Nanobody substitutions at the surface of Alba

The target is Alba, a DNA- and RNA-binding protein from Archaea. Its site combines an extended strand with a largely hydrophobic helical surface bordered by charged residues.

Target sequence: MEQPTIEPISQKERAIPQAAQPKPAAGPAPAAMKDKKPESPRQDDNVVYIGKKDVMGYVLAVVTNFNRGSTEVVIKARGQLISRAVDVEEIVKRRFLPNVKIKGIRVMTEDLQNRTGQQSNVSAIEIILSK

Starting nanobody: QVQLQESGGGLVQAGGSLRLSCAASGSVTKNNFMGWYRQAPGKQREFVAISHKGEIIYAGSVKGRFTISRDNAKNTVYLQMNSLEPEDTAVYYCNVFKKMEFYWGQGTQVTVSA

The predicted pose of the binder on its target:
Amino acid sequence: MEQPTIEPISQKERAIPQAAQPKPAAGPAPAAMKDKKPESPRQDDNVVYIGKKDVMGYVLAVVTNFNRGSTEVVIKARGQLISRAVDVEEIVKRRFLPNVKIKGIRVMTEDLQNRTGQQSNVSAIEIILSK
Amino acid sequence: QVQLQESGGGLVQAGGSLRLSCAASGSVTKNNFMGWYRQAPGKQREFVAISHKGEIIYAGSVKGRFTISRDNAKNTVYLQMNSLEPEDTAVYYCNVFKKMEFYWGQGTQVTVSA
């Protein structure tokens, strides 16, 4: 078998192409955000909401969902976390589950409102991954 | 700078066991993702087992047979492989994810004979 498997020592392989790296996330933790539920009715939650924790935690949540038998996982993110949603899905496909593909992507504006009526419009994304 | 050194590969009969070790440089911390991937001849590299902040995930093909463990004081990750099958034959690679990059060792060969 003439497979060229020569790999140099201490190989470095970027999880995301260098040109696609976003600037560092600098957003403060939302101190008093109201708990906003998704549309409530799911009994088997196949949705991963992207937050400010480390990216690999979200990657593993997606992988775990597929390993438990889900055929689809939806990744949701808002605002500056949208680029992180793209990072999560690419790492899942490239490093964990190469048979998973993007079934669809939706982008929208969401209105966030607290109890005082203060309104914030934020961009959002949903990335639908399927086997 | 990340440096990874695998050891523990070899030839074993089906049903046997092997334990792989991977020592990581001191720049790797307990918070870094560490794990094992493998690549059989003619196939793509696939994940085997990973450990990240106490969470452990296995590929379905090895669940129940393989166990990953981590010694943070030694910056070392282990893969205990039991009930080995010929289909487990591959080069096994230690891996770290740090600063959005995956780092790989040179690999250690595991060969499982019938």

Numbering is sequential along each chain, not an antibody scheme, and residues are the binder's unless marked as the target's. Initially, CDR3 runs along target residues 12 to 16, while CDR1 and CDR2 cover target M56, L60 and F96. Every structure and outcome here is computed rather than measured. Each mutant is compared with the parent sequence, the best design so far.

1. Problem: Tighter or looser binding after E to F at position 55 and Y to E at position 103? Solution: Much looser, by prediction. In the parent sequence, E55 touches target L60 and Y103 lies against target K12. The mutant has no reliable pose, so neither substitution can be singled out.

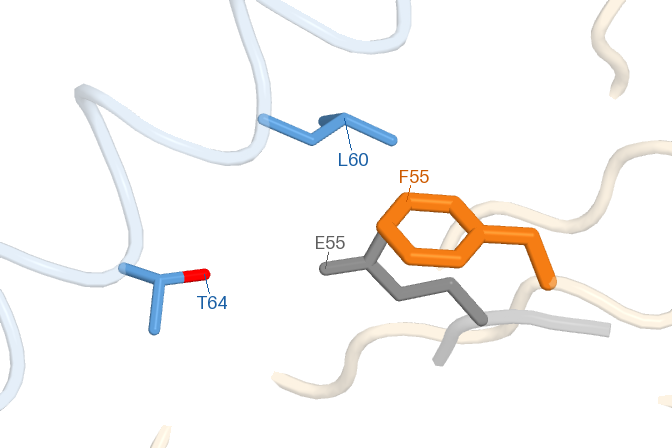
E to F at position 55 near target L60 and T64, with the old side chain gray, the new orange and target residues blue. Each close-up shows one of several predicted models, with close polar atoms joined by dashes; some don't hold up in repeat predictions, and the text doesn't count them.

2. Problem: Does the mutant with F to S at position 97 and M to L at position 100 bind more tightly or more loosely? Solution: Far more loosely, the prediction says, with no dependable pose. F97 contacts target A15, V55, M56 and I91, and M100 reaches target I16, V55 and D87. Small, polar serine and branched leucine may fit this mostly hydrophobic patch poorly.

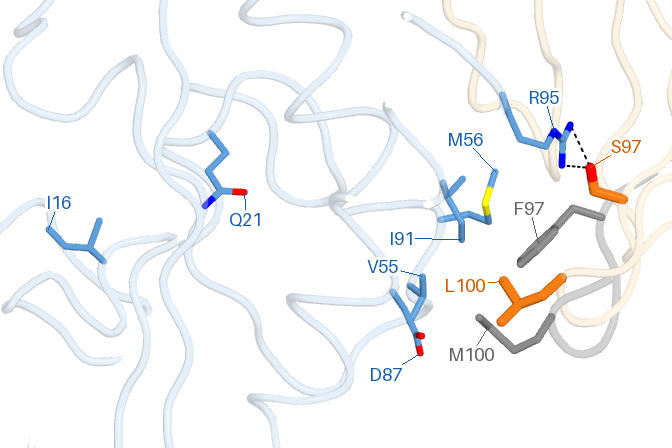
F to S at position 97 and M to L at position 100, near target I16, V55 and M56.

3. Problem: Do F to I at position 33 and H to S at position 52 strengthen binding? Solution: No, predicted binding gets much weaker, and placement is uncertain. Losing the rings plausibly uncovers target M56, which both touch, and sacrifices H52's hydrogen bond to target D54.

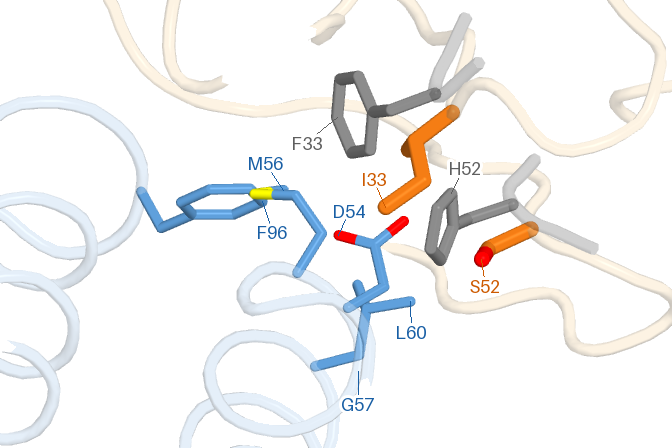
F to I at position 33 and H to S at position 52, near target D54 and M56.

4. Problem: How do H to Y at position 52 and I to L at position 56 affect the binder? Solution: It probably matches the parent sequence, which is retained. Tyrosine, another polar ring, keeps the hydrogen bond to target D54 and packing against target M56 and L60, though the pose shifts. Neither residue at 56 makes steady contact.

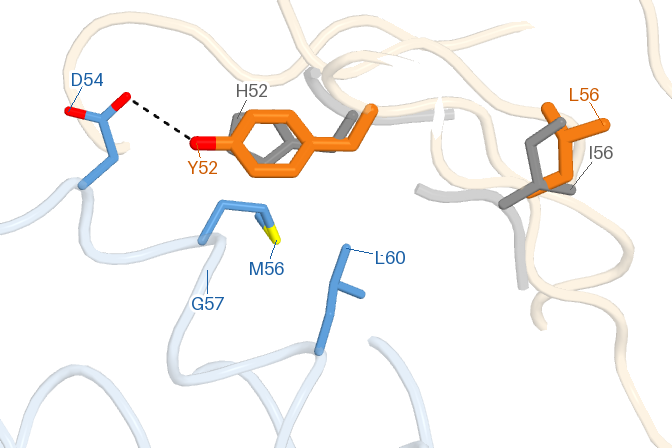
H to Y at position 52 and I to L at position 56, with target D54, M56 and L60.

5. Problem: Are I to R at position 57 and E to Q at position 101 harmful or helpful? Solution: Very harmful in the prediction, which finds no convincing pose. Arginine puts charge where I57 meets hydrophobic target L60, while glutamine removes the charge pairing with target K12 and R14. Either could matter.

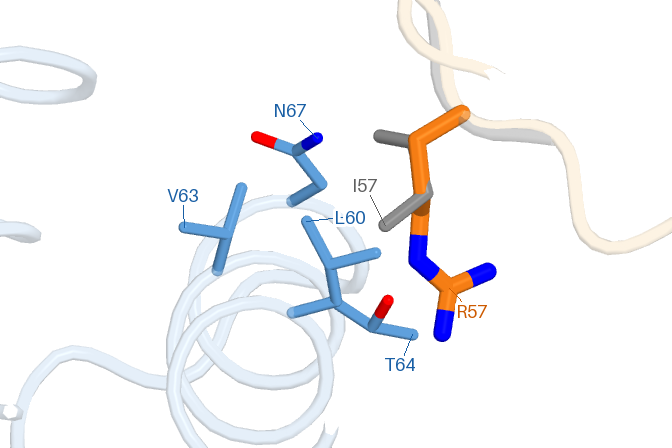
I to R at position 57, overlaid on the earlier pose near target L60 and V63.

6. Problem: Tighter or looser after F to Y at position 97 and E to D at position 101? Solution: Looser, as modelled. Y97 keeps target M56 but loses target A15, V55 and I91, perhaps because its hydroxyl suits that patch poorly. The shorter D101 loses the salt bridges to target K12 and R14.

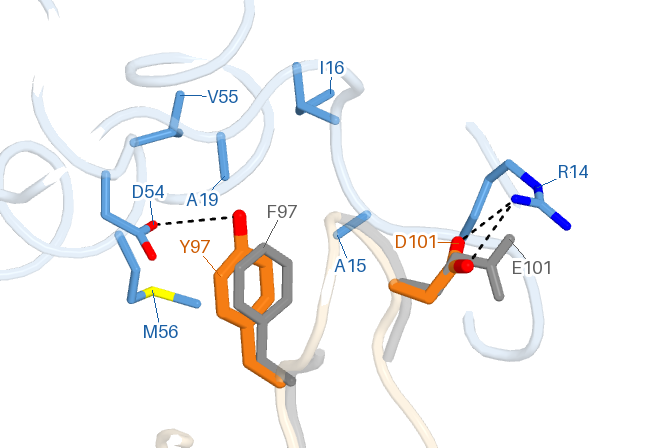
F to Y at position 97 and E to D at position 101 near target R14 and M56, with the old binder overlaid on the new pose.

7. Problem: Does the mutant with Y to H at position 58 and K to V at position 99 hold more tightly or more loosely? Solution: More loosely, by prediction. H58 gains a backbone hydrogen bond to target N67, and position 99 still lacks steady contact. The cost may lie elsewhere: F33 leaves target F96, and H52 leaves target D54 and M56.

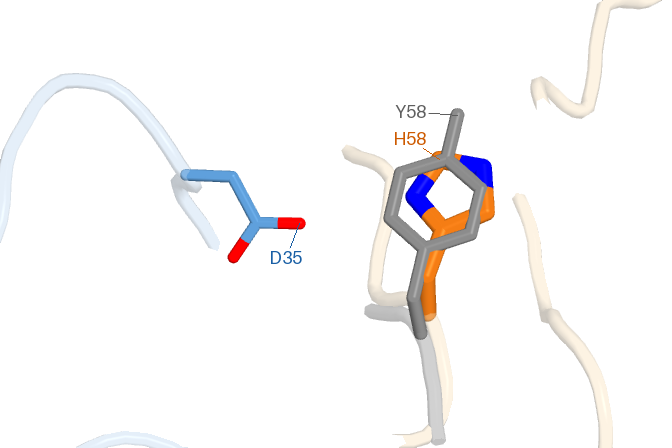
Y to H at position 58 with target D35, the old binder overlaid on the new pose.

8. Problem: Do K to S at position 99 and F to H at position 102 strengthen binding? Solution: No, computed binding is far weaker, without a settled pose. K99 has no steady partner, but F102 nestles among target A15, M56, I91 and R95, where histidine may be too polar.

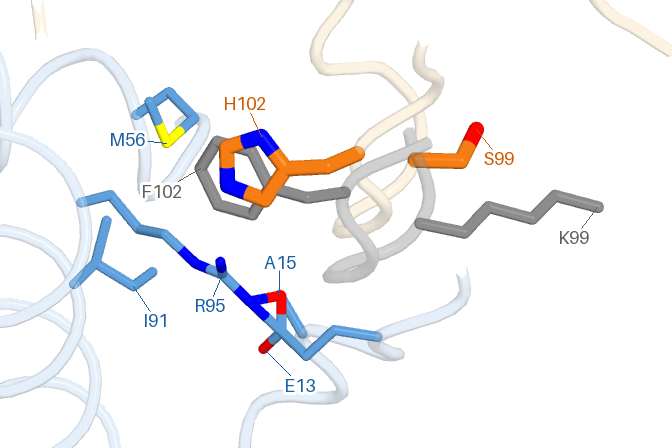
K to S at position 99 and F to H at position 102, with target M56 and I91.

9. Problem: How does the binder fare with H to Y at position 52 and F to D at position 102? Solution: It probably falls far below the parent sequence, and cannot be placed reliably. Since mutant 4 tolerates Y52, suspicion falls on putting a charge into F102's hydrophobic niche.

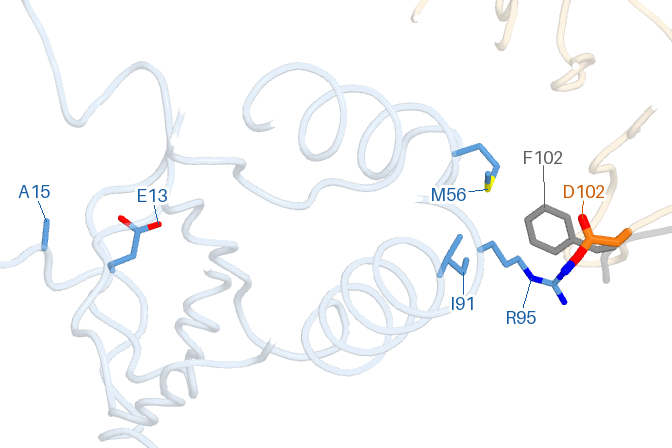
F to D at position 102, near target M56, I91 and R95.

10. Problem: Are H to Y at position 52 and E to D at position 101 harmful or helpful? Solution: Harmful, as predicted. Y52 preserves histidine's contacts and adds target G57, but the pose shifts and D101 lacks the salt bridges to target K12 and R14, which may outweigh that gain.

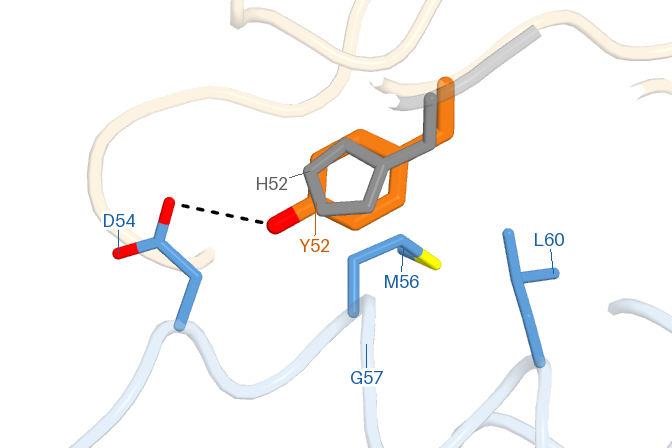
H to Y at position 52, near target D54 and G57.

11. Problem: Tighter or looser after H to V at position 52 and F to Q at position 102? Solution: Much looser binding is expected, and no trustworthy pose emerges. Valine cannot supply histidine's hydrogen bond to target D54, and polar glutamine probably replaces the ring against target M56 and I91 poorly.

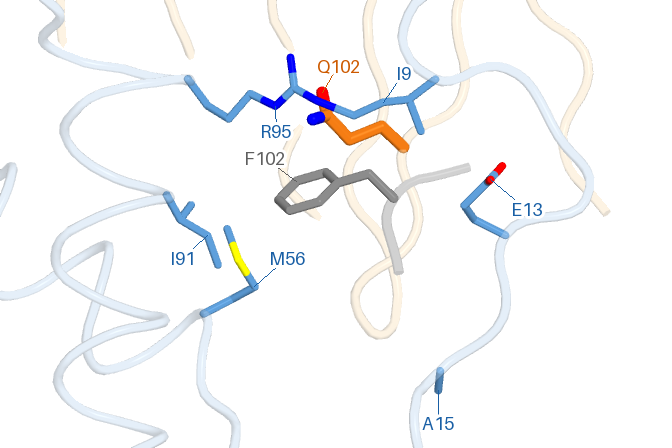
F to Q at position 102, near target A15, M56 and I91.

12. Problem: Does the mutant with I to V at position 50 and F to Y at position 102 bind more tightly or more loosely? Solution: Far more loosely in the prediction, with its placement unresolved. Valine may shorten the reach to target L60 and F96, and tyrosine's hydroxyl may crowd F102's niche.

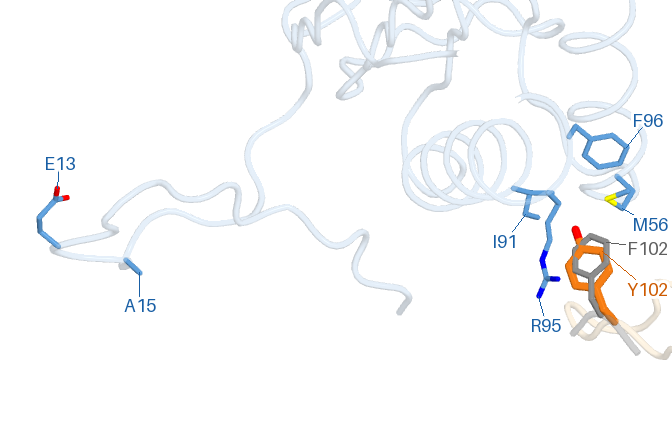
F to Y at position 102, near target I91, R95 and F96.

13. Problem: Do H to F at position 52 and F to S at position 102 strengthen binding? Solution: No, modelled binding weakens greatly, leaving no clear pose. Phenylalanine's ring cannot hydrogen-bond to target D54 as histidine does, and serine probably leaves a gap beside target M56 and I91.

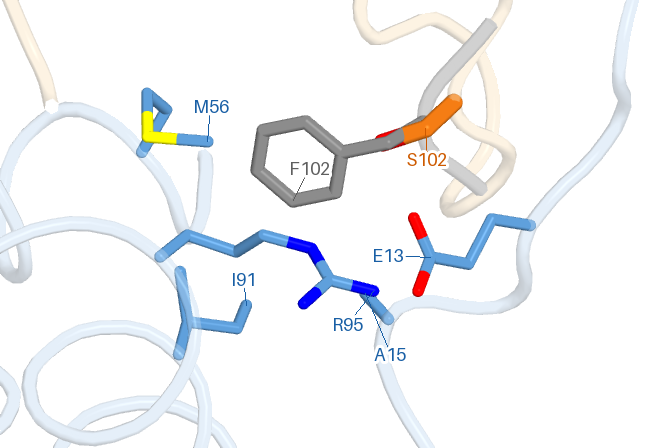
F to S at position 102, overlaid on the earlier pose near target M56 and I91.

14. Problem: How do F to Y at position 33 and E to K at position 55 affect the binder? Solution: It probably outperforms the parent sequence, and both substitutions carry forward. Y33 keeps target M56, trades target F96 for L60, and hydrogen-bonds to target D54 and the backbone of target G57. H52 loses its contacts, and K55 leaves target L60. The new hydroxyl plausibly helps, though its effect is not isolated.

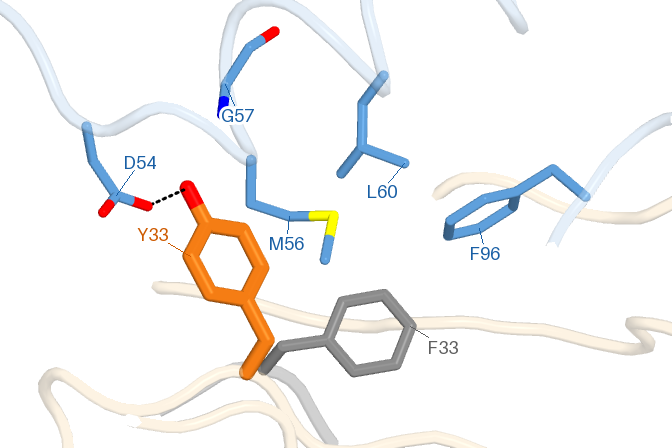
F to Y at position 33, near target D54, M56 and G57.

15. Problem: Are I to V at position 57 and E to D at position 101 harmful or helpful? Solution: Helpful, by prediction, and both join the parent sequence. V57 retains contact with target L60. E101 by now only grazes target A15, whereas D101 restores salt bridges to target K12 and R14. Aspartate misses these in mutants 6 and 10, so its value seems to depend on the surrounding sequence.

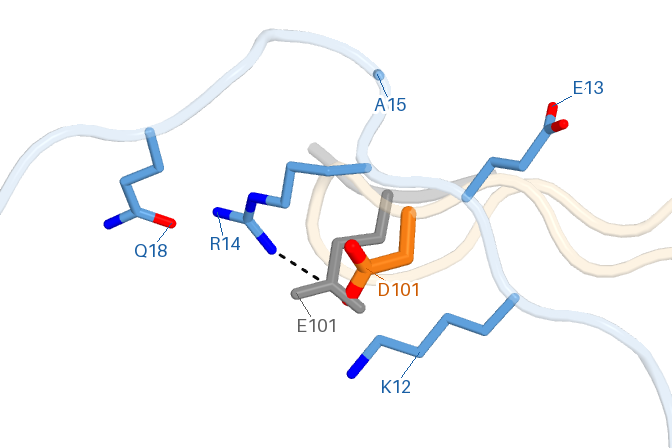
E to D at position 101, near target K12 and R14.

16. Problem: Tighter or looser after F to K at position 97 and F to I at position 102? Solution: Far looser, as computed, with no credible pose. Lysine would bring charge to target V55 and M56, while isoleucine may not fill the space beside target I91.

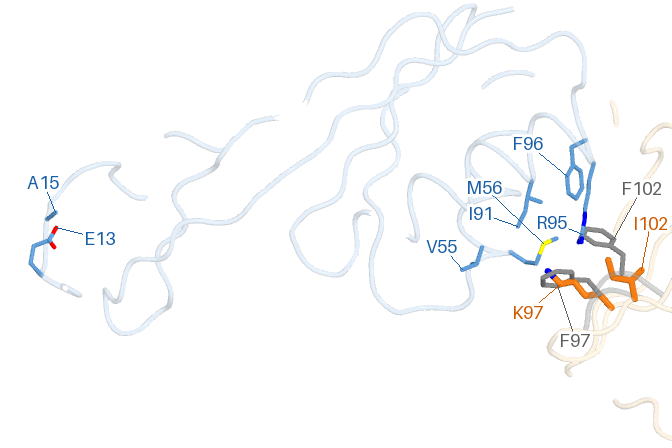
F to K at position 97 and F to I at position 102, near target V55, M56 and I91.

17. Problem: Does the mutant with F to M at position 97 and F to I at position 102 bind more tightly or more loosely? Solution: Much more loosely, by prediction. In a shifted pose, M97 loses target V55. I102 touches target E13 and R95 but loses target A15, M56 and I91, along with the backbone hydrogen bond to target E13. Hydrophobicity alone appears insufficient.

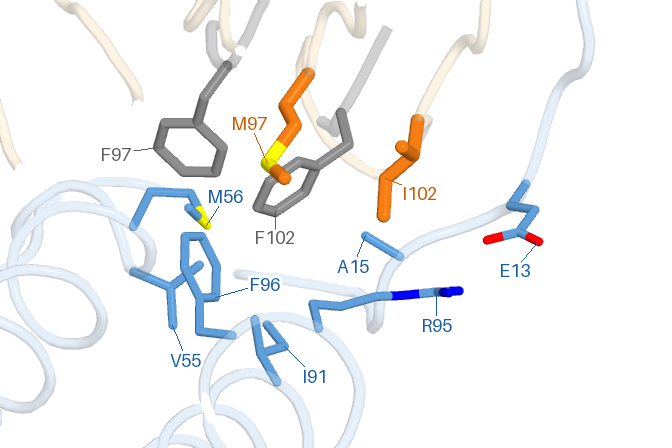
F to M at position 97 and F to I at position 102, near target E13, M56 and R95.

18. Problem: Do I to Q at position 50 and F to H at position 102 strengthen binding? Solution: No, expected binding is much weaker, and the pose is uncertain. Both add polarity at hydrophobic contacts, by target L60 and I91 respectively, which may spoil the packing.

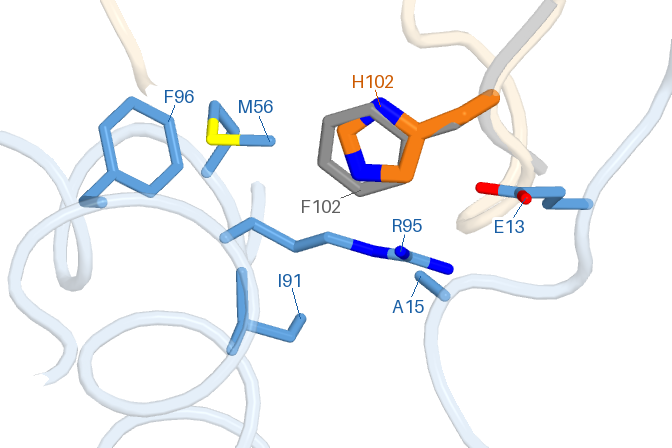
F to H at position 102, overlaid on the earlier pose near target M56 and I91.

The best design is mutant 15, predicted to bind far better than the start, with a confidently modelled interface. It carries F to Y at position 33, E to K at position 55, I to V at position 57 and E to D at position 101.

Final sequence: QVQLQESGGGLVQAGGSLRLSCAASGSVTKNNYMGWYRQAPGKQREFVAISHKGKIVYAGSVKGRFTISRDNAKNTVYLQMNSLEPEDTAVYYCNVFKKMDFYWGQGTQVTVSA

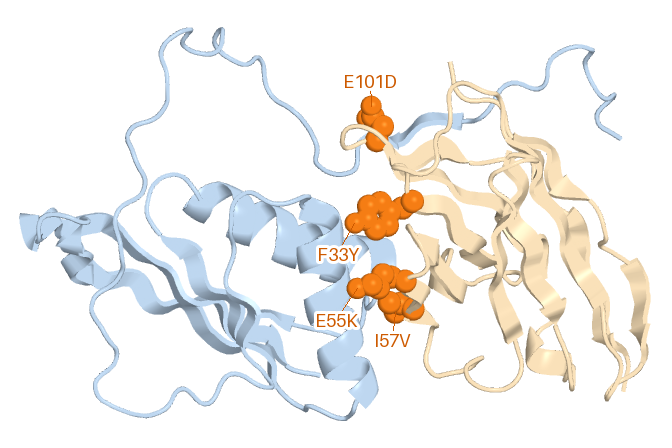
The final complex, with the target pale blue, the binder pale orange and side chains that differ from the start as orange spheres.

The predictions favor a binder that pairs the backbone of M100, F102 and W104 with target A15, E13 and Q11, and sets phenylalanines at 97 and 102 against the hydrophobic surface around target M56. Every mutant replacing F102 fares far worse, although each carries another substitution too. Around this core, they favor a hydrogen-bonding aromatic at 33 for target D54 and G57, aliphatic side chains at 50 and 57 for target L60, and an acid at 101 that reaches target K12 and R14, which means aspartate in the final setting. They discourage shrinking the central rings, adding polarity or charge to hydrophobic contacts, and assuming that a conservative substitution behaves alike in every parent sequence.